Client: The target is a Tm-1-like ATP-binding domain-containing protein from Bacillota.

Target sequence: MKTVAIAGPFDTKGTEYLYAKELIESLELNAYTIHTGVSKSTFKPDISNEEVVKAAGRSMKVLAQEKNLELTTEVLSKGMENLIPKLYEEGKFNGIIFFAGSRETSLITPAMKALPIDVPKLVISKDSSEDIPQYVGKSDIAMMPTIVDVDQSNYTSTKIAVFTIAGMLKFENN

Starting minibinder: SDDDDEDKLKLIYRVKRKLMFRIGEVLVESLNSSDVKEVKKRAEKVIKNAEKEYPDVFKSKKFKKILKKIEKYVESFL

A model of the two together, with the target as the first chain:
Amino acid sequence: MKTVAIAGPFDTKGTEYLYAKELIESLELNAYTIHTGVSKSTFKPDISNEEVVKAAGRSMKVLAQEKNLELTTEVLSKGMENLIPKLYEEGKFNGIIFFAGSRETSLITPAMKALPIDVPKLVISKDSSEDIPQYVGKSDIAMMPTIVDVDQSNYTSTKIAVFTIAGMLKFENN
Amino acid sequence: SDDDDEDKLKLIYRVKRKLMFRIGEVLVESLNSSDVKEVKKRAEKVIKNAEKEYPDVFKSKKFKKILKKIEKYVESFL
């Protein structure tokens, strides 16, 4: 049974990330959760943000004292760049979805580029500007904007991302 | 040559990603609909449109295997 890694800032909107996990599981896939936010996760992730920064040789306690969000984001990005290929080689996931917060798309890009071309890699951008095109064409990283729902609990972008990555992963070994 | 083979492989995976994204959109729309025949028709149209755009990709042995898996995935919802 294939596994989807779900990465993002779990310190806000934890309900949406849990919805993604439940939807993945409803499609007979496993979910593996990686917290890349700067604050405490709203649910227990499989990989904590402390484990992420530790992969970059740093500590969240020390980073919090420095009160520098840009530095902390850079450390999280480096931690993911080191951690994600290792987790993939250990068989922890077969595809990955990153839920980017504001200005966080660059956080995951180095880590995803370190994965093989045939590994499904999706980013949901929190920047909902229609001026940012979905970049599916020439990159092995699929990017889609957050769709603004009339009912904000509808999670349309998350649904599309999950069904897309599930289709890339299911029946691959048949 | 090596560059041509790598470019062709990249194109095949690009078409797979593009096709799966469009299929994902159809399937999400079906969550609020019980019309199995309409969902199947829309998925078939998405695949047919992709074949018109990338006919050489659809002729490749590698993509034919990918397409069979995509079709099996769609059928699992029907």

Consultant: All structures and binding outcomes here are computed estimates, and none has been measured.

Client: Is the R14→E + K18→L + V28→A + Y73→N mutant worth synthesizing for tighter binding?

Consultant: No, it is predicted to bind far worse. Without its ring, binder position 73 loses target F163, A166 and F171. The smaller A28 also loses F163, E14 drops the hydrogen bond to target G137, and the binder shifts. Stripping hydrophobic contact probably hurts, though no single swap can be blamed.

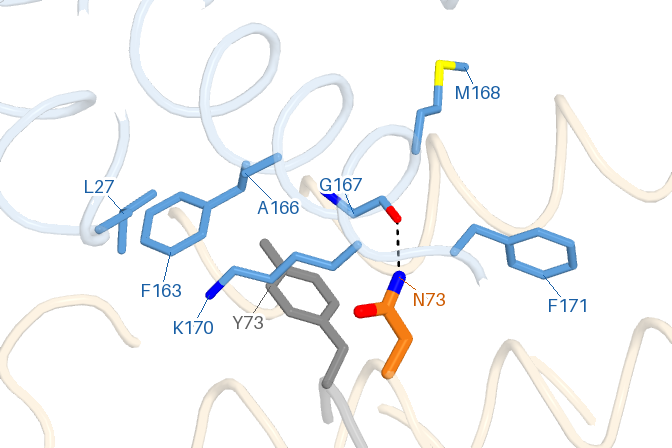
Y73→N near target F163, G167 and F171, with the old side chain gray, the new one orange and target residues blue. Dashes in these pictures mark polar contacts in a single prediction; the text goes by what most predictions agree on, which may be fewer bonds.

Client: Does F21→V improve or worsen binding?

Consultant: It worsens predicted binding. The binder's phenylalanine rests against target Q134, M144 and I160, whereas valine touches only T164. Valine is probably too short to span this largely hydrophobic patch.

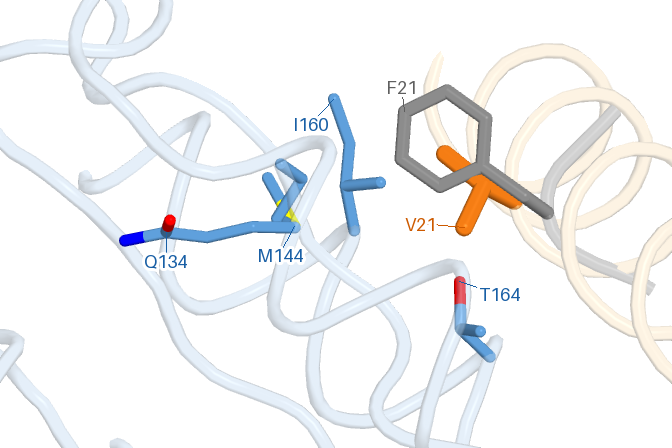
F21→V with target Q134, M144, I160 and T164.

Client: Is binding better after L31→K + Y73→F + F77→Q + L78→M, or not?

Consultant: Not better; it is predicted to be unchanged. Binder F73 keeps most of the ring's packing but loses target K170 and the hydrogen bond to F163's backbone. K31 leaves the interface, Q77 loses target L27, and position 78 stays out of contact. Together, these losses seem tolerable.

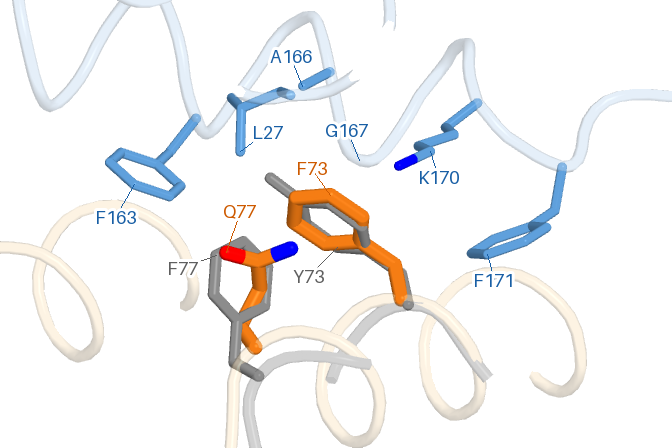
Y73→F + F77→Q with target L27, F163, K170 and F171.

Client: Is K10→V + E25→D + L27→A + F77→H worth making?

Consultant: No, expect far worse binding. The original side chains touch target I117, I160, F163 and L27. The mutant cannot be placed reliably on the target, so there are no new contacts to explain the drop.

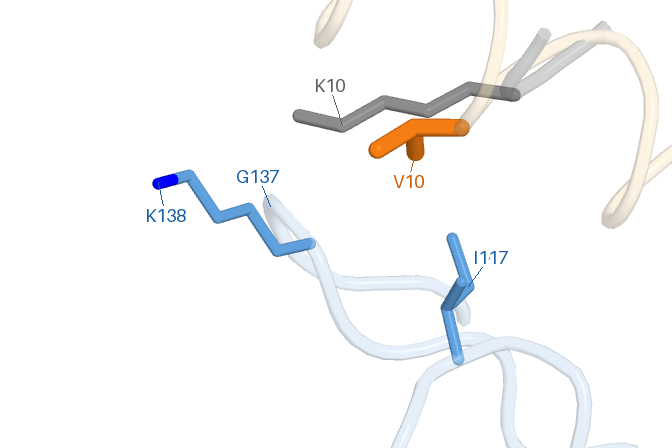
K10→V with target I117, G137 and K138.

Client: Can you tell me whether M20→I + F21→L + L31→M + K69→D helps or hurts?

Consultant: It hurts, by prediction. Binder I20 keeps methionine's partners, but L21 loses target Q134 and I160, M31 loses K159, and the binder shifts. D69 gives up the salt bridge and hydrogen bond to target E172. Either the altered packing or the reversed charge could contribute.

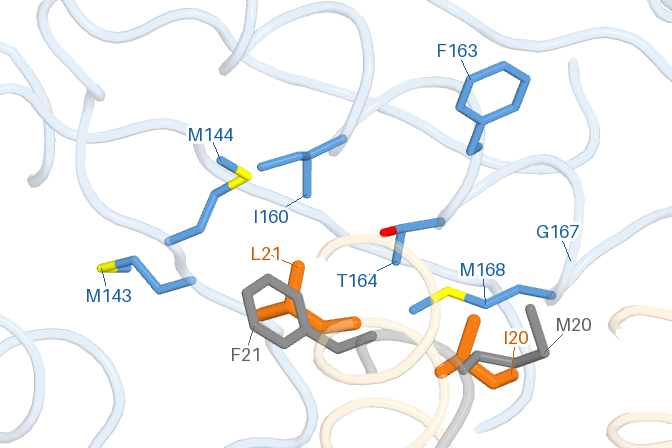
F21→L + M20→I with target M144, I160, T164 and M168.

Client: Is binding better after K18→E?

Consultant: No, modelled binding is about the same. Binder K18 only grazes target V136, and glutamate has no lasting contact, so this position probably lies too far out for its charge to matter.

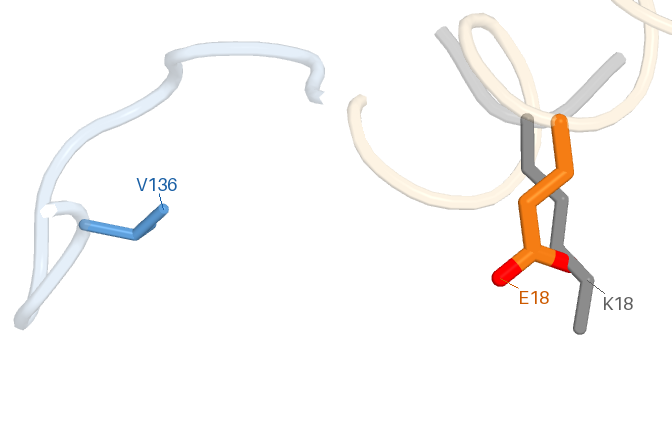
K18→E with target V136.

Client: Is F77→Q worth synthesizing if I want tighter binding?

Consultant: Yes, likely worth it: predicted binding improves, and this becomes the running best. The phenylalanine on binder helix 4 lies against target L27 and F163, while glutamine only brushes them. The contacts don't explain the gain, but a ring seems unnecessary here.

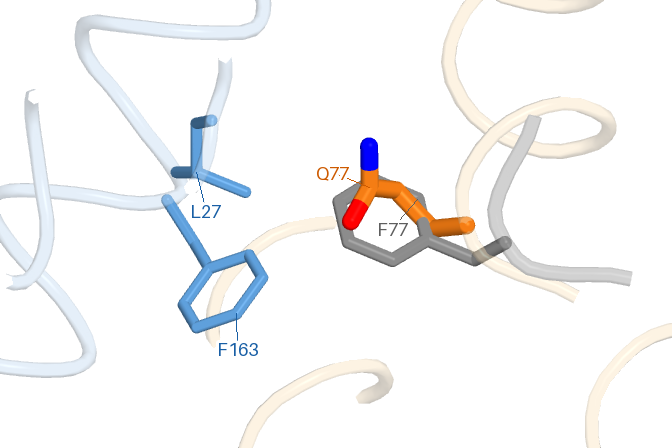
F77→Q with target L27 and F163.

Client: Does adding I70→H improve or worsen binding?

Consultant: It worsens predicted binding greatly. Binder I70 has no stable target contact, and histidine just grazes target G167. The isoleucine may support helix 4 within the binder's fold, where a polar ring would fit poorly, but that is an inference.

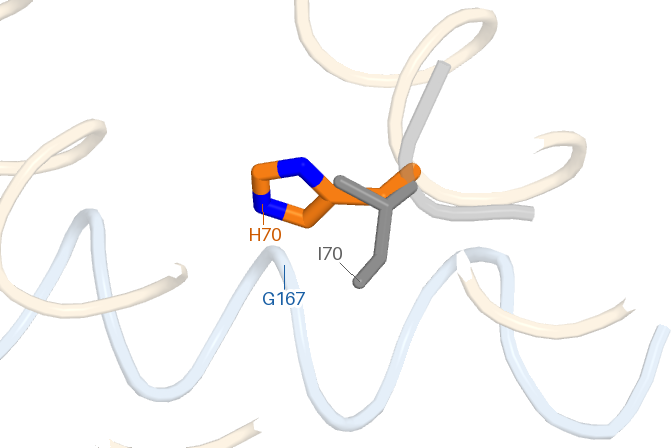
I70→H with target G167.

Client: Is binding better after K72→M, or not?

Consultant: Not better; the prediction is unchanged. Both side chains lean on target F171, suggesting that lysine's carbon chain serves as well as methionine. Binder K16 loses target M168 at no apparent cost.

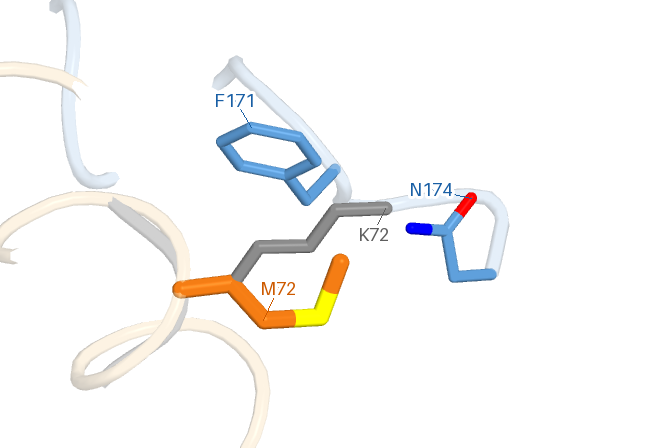
K72→M with target F171 and N174.

Client: Would K10→N + R17→K + R22→A + Q77→Y be worth making?

Consultant: No, it is expected to bind far worse. On binder helix 1, N10 loses target I117, A22 loses a faint touch on Q134, and Y13 leaves D118. K17 keeps the hydrogen bond to target S139 but trades D140 and M168 for A142. Y77 regains packing against target L27 and F163. A looser hold on the target's loops may contribute.

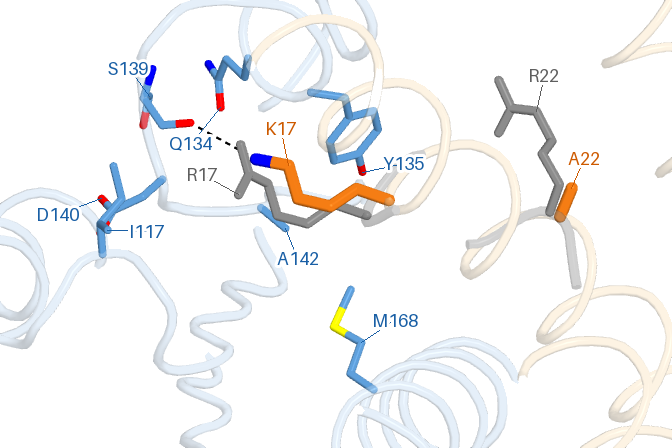
R17→K + R22→A with target Q134, S139, D140, A142 and M168.

Client: Does N32→D improve or worsen binding?

Consultant: Neither; it is predicted to be neutral. This binder loop position makes no lasting target contact with either side chain, so the added charge probably has little to act on.

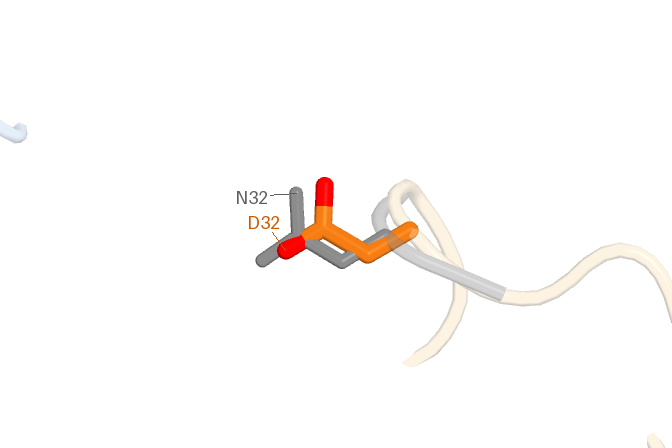
N32→D, with no target residue close enough to draw.

Client: Is binding better after K16→E + M20→A + N32→D + K72→M?

Consultant: Better, yes, in the prediction, and all four swaps join the running best. Binder A20 gives up target T164 and G167, keeps M168 and gains F171. E16 also touches F171, though it replaces a salt bridge to target E172 with a close like charge. D32 and M72 make no stable contact.

Elsewhere, binder R14 takes over R17's hydrogen bond to the target's S139 backbone, and R17 bonds to I117's backbone. The smaller alanine may let helix 1 settle differently. N32→D and K72→M each look neutral alone, which points toward positions 16 and 20 without isolating either.

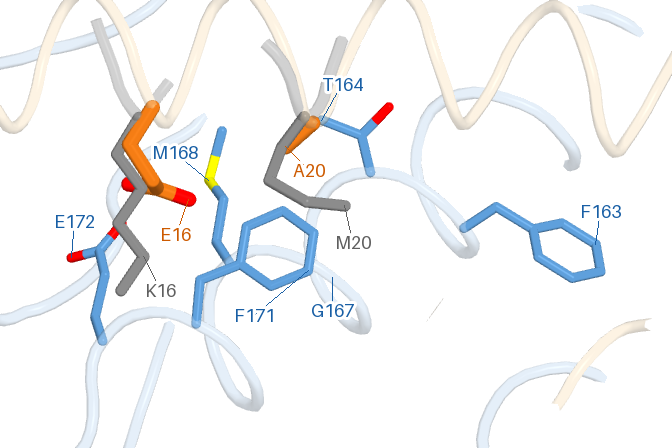
M20→A + K16→E with target T164, M168, F171 and E172.

Client: Is F21→I worth synthesizing on that background?

Consultant: Probably not; predicted binding looks unchanged. Binder F21 now touches target I132, P133, M144 and I160, while isoleucine meets L122, M144 and T164. Unlike the earlier valine, it still reaches M144, which may suffice, although the backgrounds differ.

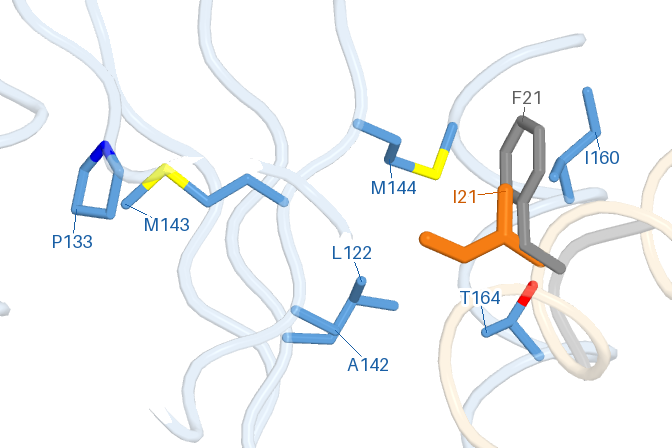
F21→I with target L122, P133, M144, I160 and T164.

Client: Does E16→L + R17→Q + F21→P + L31→K help or hurt?

Consultant: It hurts modelled binding badly. Binder Q17 lacks arginine's salt bridges to target D140 and E172, and P21 touches only T164. L16 keeps target F171, and K31 keeps F163. Proline may also distort helix 1, since it cannot donate a backbone hydrogen bond, but its effect isn't isolated.

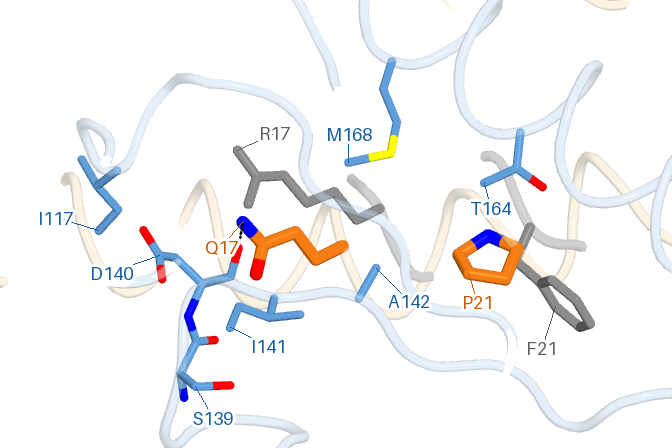
R17→Q + F21→P with target D140, A142, T164 and M168.

Client: Is binding better after R14→Q, or not?

Consultant: Not better; it is computed to be about the same. The binder's arginine hydrogen-bonds to target Y135, K138 and S139, whereas glutamine simply rests on G137. Binder R17 also loses its salt bridge to D140. These polar links may add little, perhaps because water competes for them.

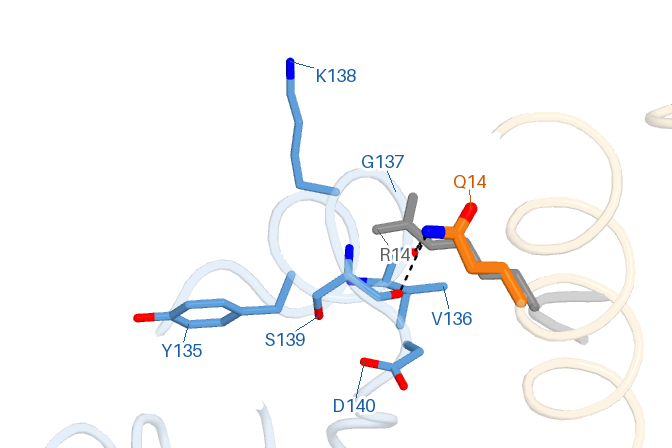
R14→Q with target Y135, G137, K138 and S139.

Client: Is R17→H + F21→R + V28→Q + Y73→H worth making?

Consultant: No, predicted binding is far worse. Binder R21 only skims the patch around target M144 and I160, and H17 gains a hydrogen bond to Y135 but loses the salt bridges. Q28 keeps valine's partners, and H73 most of tyrosine's. Polar groups on hydrophobic surfaces are probably costly even where contact persists.

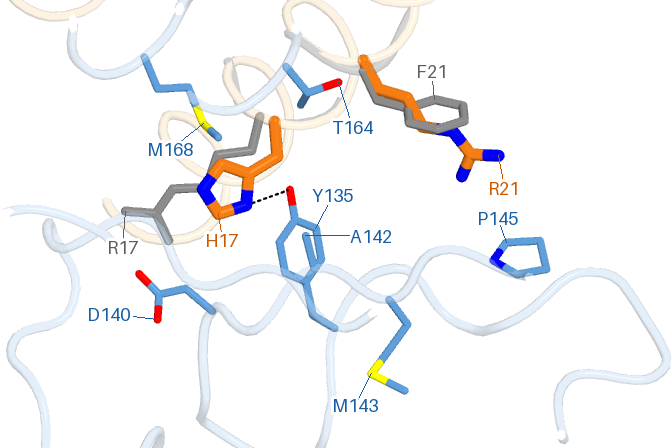
R17→H + F21→R with target Y135, D140, M143 and T164.

Client: Does K10→I + R17→M + F21→W + K69→Y improve or worsen binding?

Consultant: Neither; the prediction is neutral. Binder M17 exchanges salt bridges for packing against target P120, L122 and A142, keeping M168. W21 covers target M143, M144 and P145, Y69 touches F171 and E172, and I10 loses I117. New hydrophobic contact may offset the lost polar bonds.

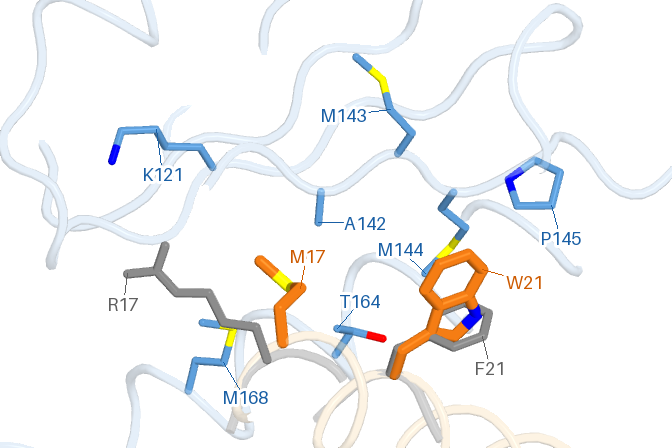
R17→M + F21→W with target A142, M143, M144, P145 and M168.

Client: Which design comes out best overall?

Consultant: The one carrying K16→E + M20→A + N32→D + K72→M + F77→Q. It is predicted to bind better than the start, with a confidently modelled interface.

Final sequence: SDDDDEDKLKLIYRVERKLAFRIGEVLVESLDSSDVKEVKKRAEKVIKNAEKEYPDVFKSKKFKKILKKIEMYVESQL

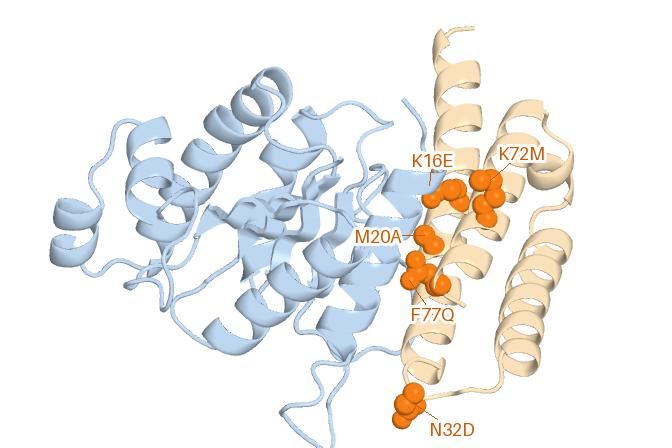
The final complex, with the target pale blue, the binder pale orange and side chains that differ from the start as orange spheres.

Client: What does this target want from a binder?

Consultant: The predictions favor hydrophobic coverage of target M144, I160, F163, M168 and F171 by binder helices 1 and 4. On the binder, that means a sizeable nonpolar residue at 21 (phenylalanine, isoleucine or, in combination, tryptophan), probably valine at 28, and tyrosine or phenylalanine at 73. Isoleucine is worth keeping at 70. Binder R17 ties into the target's loops at I117, D140 and E172, though methionine is tolerated alongside other swaps.

More contact is not always favored: glutamine beats phenylalanine at binder position 77, and alanine at 20 with glutamate at 16 belongs to an improved combination. Positions 14, 18, 32 and 72 tolerate their single swaps. The predictions argue against valine at 21 and histidine at 70 and, from combined swaps only, against proline or arginine at 21 and smaller or more polar residues at 28 and 73.